# Nanobody substitutions against an OmpR/PhoB-type domain

The target is an OmpR/PhoB-type domain-containing protein from Pseudomonadota.

Target sequence: MKKTMEYLFGPFRFIPARRTLHCGDVPQRIGSRAFDILTVLVERPSEPVSKRELINRVWPTTVVEDGNLKVHVSALRRTLGEFEEGSNYIATIIGRGYCFVGPVQANKIAAERQLRLIHPD

Starting nanobody, numbered sequentially along the chain: EVQLVESGGGLVQAGGSLRLSCAASGFTISSNIMTWYRQAPGKEREWVAAIQTSGGTNYADSVKGRFTISRDNSKNTVYLQMNSLKPEDTAVYYCNVLKFLSTDLLRDYWGQGTQVTVSS

Co-folded model of the target and the binder:
């Protein structure tokens, strides 16, 4: 039986199993690796994740340098930062790695859900 | 100067409770992320619980439902209430701050630790 989690933070709705990220009702474009990085970090909010662990989790079969990780984290931050002035969800911890630092609500949802419009205008 | 001083550790029987305290100075705990870690002999240091600036809390699966992190901002002190203690909770418990240097940059600082020993 497959469990589906949704993560709500700021204006974002993030569903890793469906590979979707929305800001409000608008789907967000995000690279596959940046998406996987967000998945690892948001599942462990407030818990630092080392660069090595992130690389191992996001690129399990590929040798990747720290510079590649930084590029994808930067892209992720841009996606998350463009919609909320002064907000920061992904923080760097000097000498350790990265951490999801915003409030996040994790909900278990059905494997598939229909969107319902209550009343347009 | 950032200082973190843990207290409240000791010897307790399985099923018992302890409350750890972390008195902080040199920074405001409500403006930073306060965390408890633990390290058992021969094992790596393990993240246990955190309280965010918002007051939101997060727990490791192994302690969820048994441990509660809290803070008293007026005393600049963070607590870890540990209930239903088990022998596997035996460890040195460390207070940690993830201190914001900027909106997206953190530096951590550590306390010296307090020993918790849970006997059967």
């Amino acid at each position: 039986m497959k469990k589906t989690m949704e993560y709500l933070f700021g204006p974002f709705r993030f569903i890793p199993a469906r590979r979707t990220l929305h800001c409000g009702d608008v789907p967000q474009r995000i690279g596959s690796r940046a998406f996987d990085i967000l998945t690892v970090l948001v599942e462990r909010p407030s818990e630092p994740v080392s660069k090595r662990e992130l690389i191992n989790r996001v690129w399990p079969t590929t040798v990747v340098e720290d510079g590649n990780l930084k590029v994808h984290v930067s892209a992720l931050r841009r996606t998350l930062g463009e919609f909320e002035e002064g907000s920061n969800y992904i923080a760097t911890i000097i000498g350790r790695g990265y951490c999801f630092v915003g409030p996040v609500q994790a909900n278990k949802i059905a494997a598939e859900r229909q969107l319902r419009l209550i009343h347009p205008d | 100067e950032v200082q973190l001083v843990e207290s409240g550790g000791g010897l307790v029987q399985a099923g018992g409770s302890l409350r750890l305290s972390c008195a902080a100075s040199g920074f405001t705990i409500s403006s930073n992320i306060m965390t408890w870690y633990r390290q058992a002999p021969g094992k790596e240091r393990e993240w246990v619980a955190a309280i965010q600036t918002s007051g939101g809390t997060n727990y490791a699966d192994s302690v969820k439902g048994r441990f509660t992190i809290s803070r008293d901002n007026s005393k600049n002190t963070v607590y870890l209430q540990m209930n239903s203690l088990k022998p596997e909770d035996t460890a040195v418990y460390y207070c940690n701050v993830l201190k914001f240097l900027s909106t997206d940059l953190l530096r951590d600082y550590w306390g010296q630790g307090t020993q918790v020993t849970v006997s059967s």

All structures and outcomes here are computed predictions, with no experiment behind them.

## N58S + L105F

The binder's N58, in CDR2, lies against target P45 and S46 and hydrogen-bonds to S46. Its L105, in CDR3, packs against target T92 and I94. Changing them to serine and phenylalanine ranks far lower than the starting sequence, which remains the working design.

The mutant has no reliable placement on the target. Serine may be too short or phenylalanine too bulky, but the pair cannot be judged separately.

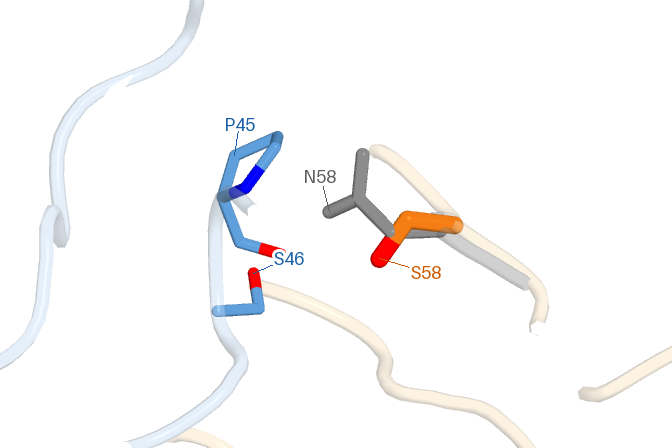
N58S beside target P45 and S46, with the old side chain gray, the new one orange and the target's residues blue. The close-ups each come from a single predicted structure, whose polar contacts are dashed; only those that persist from model to model count as bonds in the text.

## T103P

In CDR3, T103 makes a backbone hydrogen bond to target N88. With proline here, the modelled interface deteriorates sharply, and the substitution is dropped.

The nanobody adopts a different pose, in which the proline only grazes target S32, R33 and H72. Proline restricts the backbone and has no amide hydrogen, so it may disturb this loop, at least with its present neighbors.

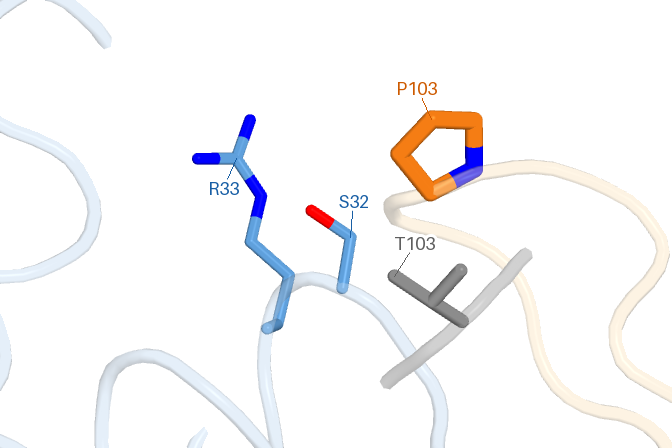
T103P with target S32 and R33.

## T103P + L105I

This mutant combines proline at 103, where threonine bonds to target N88, with isoleucine at 105, where leucine touches target T92 and I94. It ranks higher and becomes the working design.

The proline now brushes N88, I105 packs against I94 alone, and binder L106 loses its contact with target A91. These losses do not explain the gain. Since T103P alone fares badly, L105I makes the difference when proline is present, perhaps because a β-branched residue favors an extended backbone along the target's strand. L105I is not tested by itself.

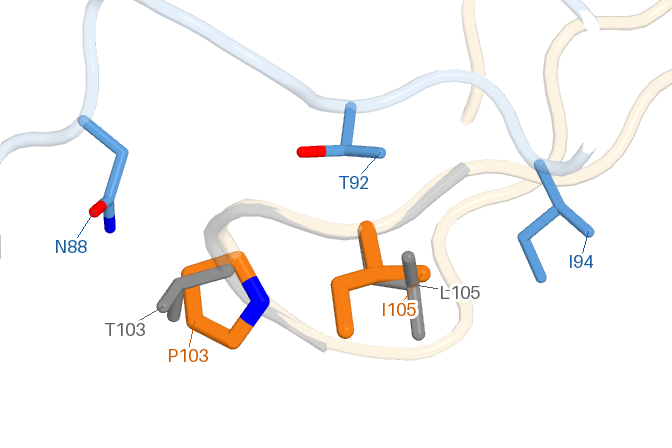
T103P and L105I with target N88, T92 and I94.

## S54R

S54, in CDR2, makes only glancing contact with the target's P103. Arginine leaves the ranking essentially unchanged and is not adopted.

The new side chain finds no lasting partner on the target. Long, flexible and charged, it can probably turn toward solvent at little cost.

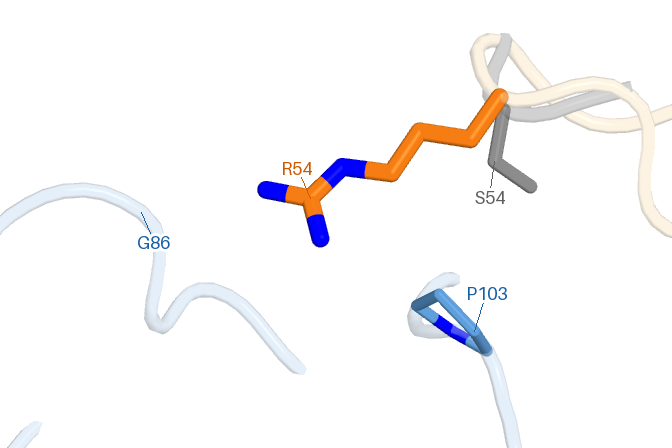
S54R with target G86 and P103.

## D108S

The CDR3 residue D108 forms a salt bridge with target R96. Serine in its place is predicted to diminish binding greatly, so the aspartate stays.

No dependable pose emerges. A hydroxyl can hydrogen-bond but cannot balance arginine's positive charge, which suggests that the ion pair helps hold the loop in place.

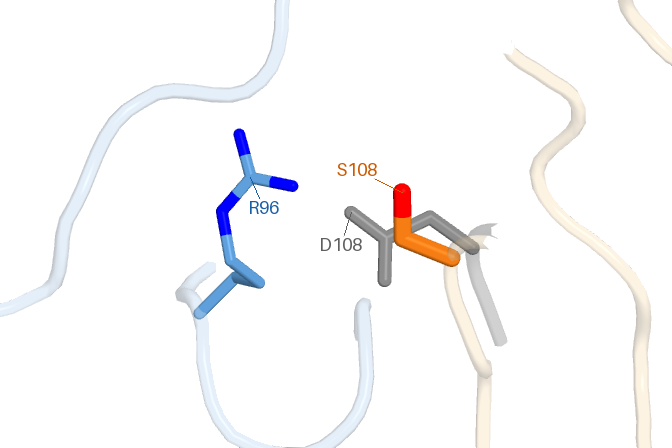
D108S with target R96.

## L106N

L106 sits in CDR3, its backbone hydrogen-bonded to the backbone of target T92 and I94 and its side chain against I93. Asparagine is computed to be highly unfavorable, and the working design keeps leucine.

The model cannot settle on a placement. Asparagine could in principle make the same backbone bonds, so the likelier problem is its polar amide, which would give up water to lie against a hydrocarbon surface.

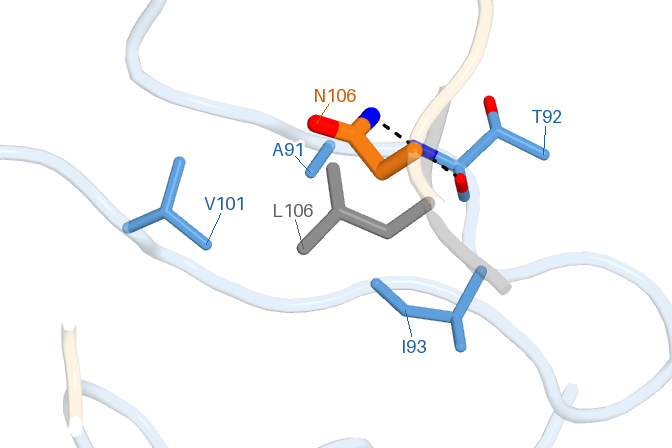
L106N with target A91, T92, I93 and V101.

## D104P

D104, also in CDR3, shares a backbone-to-backbone hydrogen bond with target T92. The proline mutant ranks much lower and is set aside.

The bond to T92 survives, and the ring packs against target R77. Binder I105 and L106 gain contacts with target T92 and A91, respectively, while binder L98 loses target P48. That exchange does not obviously account for so large a drop. Consecutive prolines may make the loop too stiff, or the acidic side chain may be missed near R77.

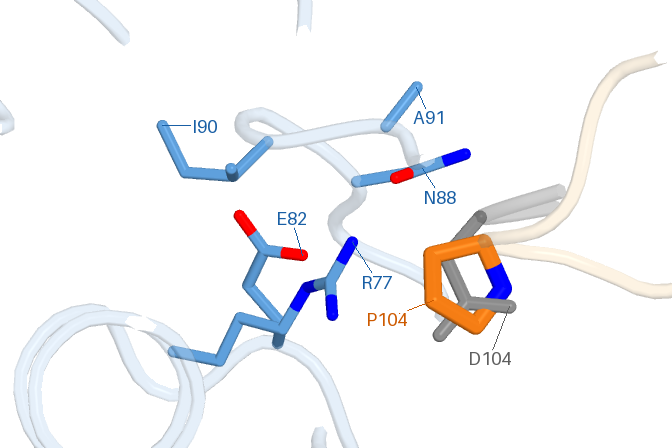
D104P with target R77, E82, N88, I90 and A91.

## Q52D + D108A

In CDR2, Q52 hydrogen-bonds to target S46 and to the backbone of V101 and G102, while binder D108 pairs with target R96. Replacing them with aspartate and alanine is expected to hurt severely, and neither substitution is kept.

The complex is no longer predicted with confidence. Aspartate is shorter than glutamine and its side chain cannot donate hydrogen bonds, while alanine removes the charge facing R96. Given D108S, that lost charge could be enough, leaving the effect of Q52D unknown.

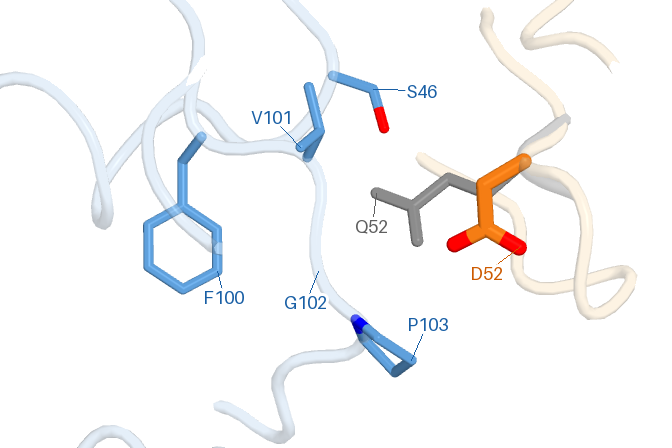
Q52D with target S46, F100, V101, G102 and P103.

## D108N

Asparagine keeps roughly the size and shape of D108, the salt-bridge partner of target R96, but is neutral. The modelled interface deteriorates markedly, so the working design is unchanged.

Again there is no trustworthy pose. Such a close substitute makes a useful comparison: together with the serine and alanine mutants, it points to negative charge as the property this position needs.

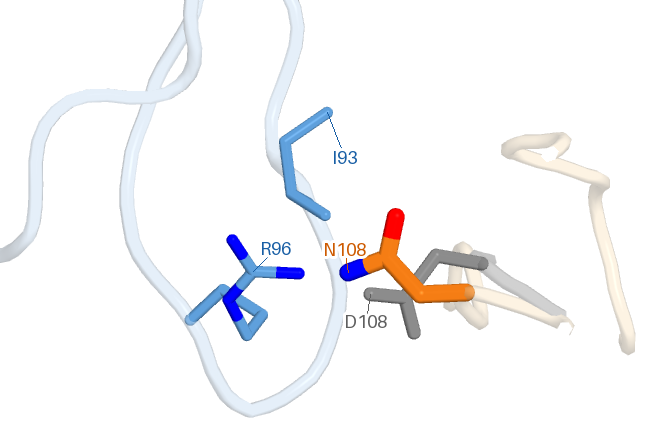
D108N with target I93 and R96.

## N58G

In the working design, N58 rests on target P45 and hydrogen-bonds to S46. Glycine is computed to be strongly unfavorable and is not carried forward.

The nanobody's position becomes uncertain. Glycine has no side chain to make either interaction and may also loosen the backbone. With only this position changed, the result suggests that N58 matters in its own right.

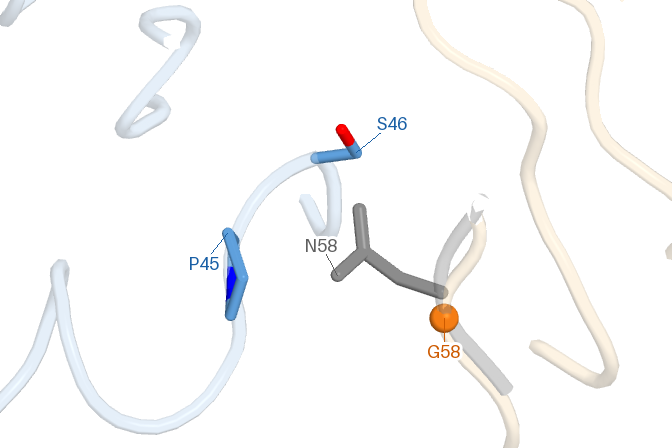
N58G with target P45 and S46.

## N58D

Aspartate turns the amide of N58, which contacts target P45 and S46, into a carboxylate of similar size. This mutant ranks far below the working design, and asparagine is retained.

D58 still hydrogen-bonds to S46 and packs against both P45 and S46, so the contacts do not explain the result. One possibility is that a negative charge is costly to bury here, close to the target's acidic E47.

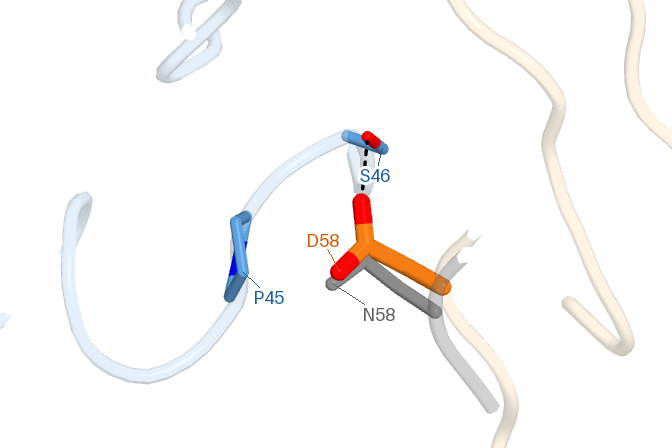
N58D with target P45 and S46.

## S54I

Here isoleucine replaces S54, which scarcely reaches the target's P103. The substitution is predicted to diminish binding substantially, and serine stays.

I54 packs against that proline, and binder L106 regains target A91, so the contacts give no reason for the decline. Because the larger arginine is tolerated, size alone is an unlikely cause. A branched, nonpolar side chain may suit this part of CDR2 poorly.

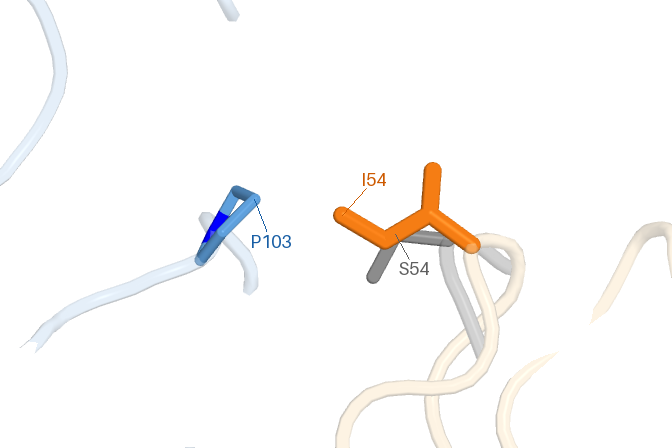
S54I with target P103.

## A50F

A50, in CDR2, lightly touches target S46. Phenylalanine is expected to hurt a great deal, and it is discarded.

No convincing pose is found. The neighboring binder residues W47, Q52 and N58 already gather around S46, so a rigid aromatic ring probably has no room. A light contact need not mean an empty pocket.

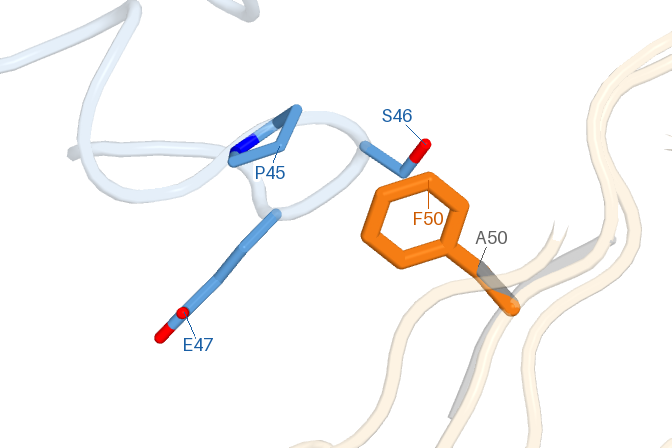
A50F with target P45, S46 and E47.

## A50M

Methionine offers a slimmer, more flexible side chain at A50, where the methyl group just meets target S46. It ranks far lower than the working design, which keeps alanine.

This mutant also lacks a well-defined placement. Since flexibility does not help, the simplest inference is that the space fits only a small residue.

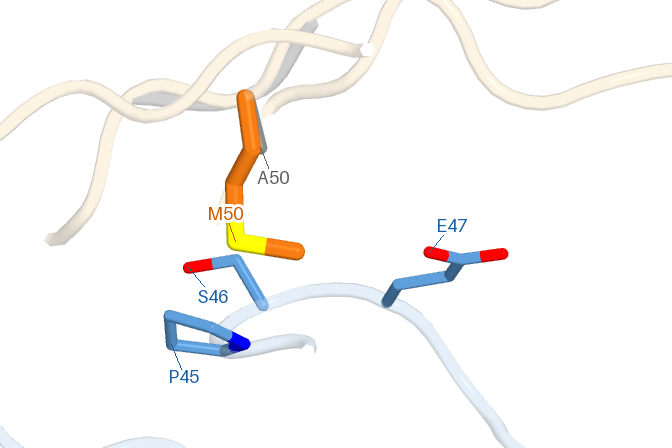
A50M with target P45, S46 and E47.

## L106K

Lysine replaces L106, which covers target I93 and pairs with the backbone of T92 and I94. The modelled interface deteriorates badly, and the substitution is left behind.

The prediction gives no firm pose. Lysine has a hydrocarbon stem, but its charged tip would be costly to bury. Like asparagine, it suggests that this site needs a nonpolar side chain.

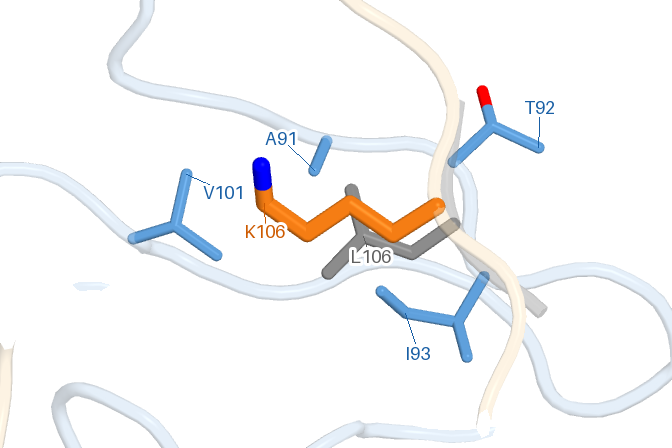
L106K with target A91, T92, I93 and V101.

## N58R + K99R

N58 contacts target P45 and S46, whereas K99, in CDR3, has no persistent target contact. Arginine at both positions is computed to be very unfavorable, so the working design stands.

The pose shifts. R58 touches P45 without bonding to S46, and R99 still has no steady partner. Binder W47 loses its packing against S46, and Q52 its bond to the backbone of target G102. The long R58 plausibly pushes this region apart, although a contribution from K99R cannot be excluded.

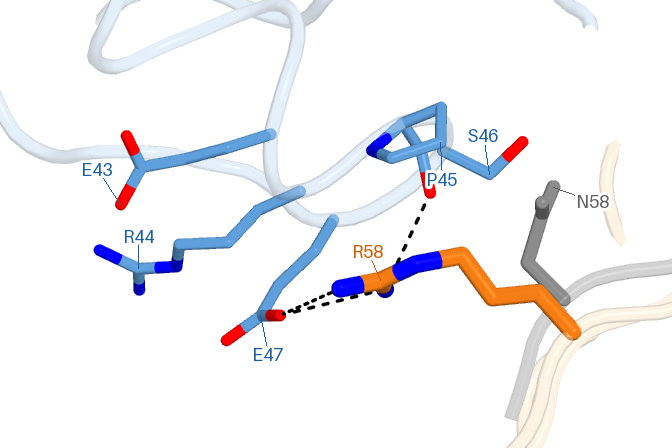
N58R with target E43, R44, P45, S46 and E47.

## L106I

Isoleucine moves the side-chain branch of L106, the residue that lies on target I93 and bonds to the backbone of T92 and I94. This is predicted to boost binding, and the mutant becomes the working design.

I106 keeps those interactions and adds packing against target A91, while binder F100 now meets target V101. Isoleucine preserves the nonpolar character that asparagine and lysine lack, and its β-branch may favor strand pairing. The A91 contact is unlikely to be the whole explanation, since it also appears with D104P and S54I.

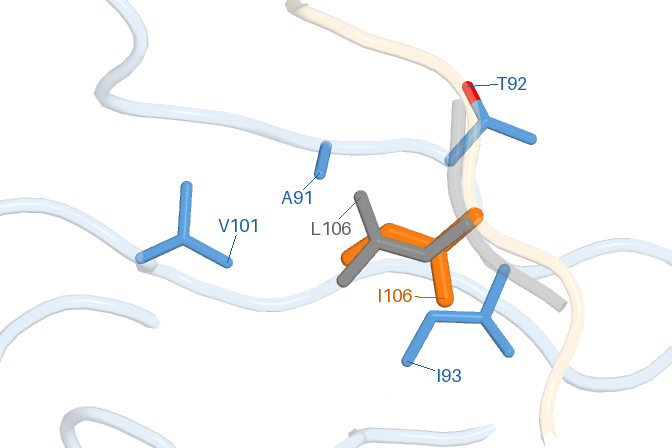
L106I with target A91, T92, I93 and V101.

## The resulting design

The best design carries T103P + L105I + L106I. It ranks far higher than the starting nanobody, and its interface is predicted with confidence.

Its sequence: EVQLVESGGGLVQAGGSLRLSCAASGFTISSNIMTWYRQAPGKEREWVAAIQTSGGTNYADSVKGRFTISRDNSKNTVYLQMNSLKPEDTAVYYCNVLKFLSPDIIRDYWGQGTQVTVSS

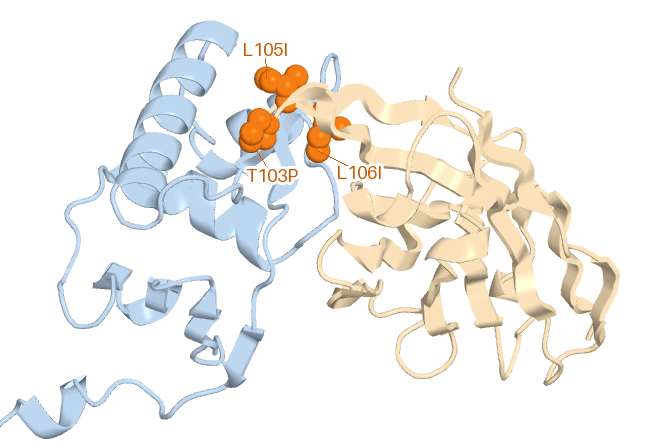
The whole final complex, with the target pale blue, the binder pale orange and the side chains that differ from the start as orange spheres.

## What the target wants from a binder

The predictions favor a CDR3 that pairs its backbone with target T92 and I94, through binder positions 104 and 106, and covers the adjacent nonpolar surface. Isoleucine suits 106, over target A91 and I93, and also 105, against I94. Proline at 103 is favored only together with I105. Binder L98 extends the packing to target P48 and I93, while I33 and F100 cover V101.

Target R96 appears to need a negative partner, supplied by binder D108, and also hydrogen-bonds to the framework residue Y37. Around target P45 and S46, the models favor a neutral asparagine at binder position 58 and a small alanine at 50. Binder W47 rests on target S46 and E47, and Q52 bonds to S46 and the backbone of V101 and G102, though neither is tested alone.

The predictions argue against neutralizing D108, putting a polar or charged side chain at 106, enlarging A50, and removing or charging the side chain of N58. They also disfavor proline at 104 and isoleucine at 54, even though both add contacts with the target.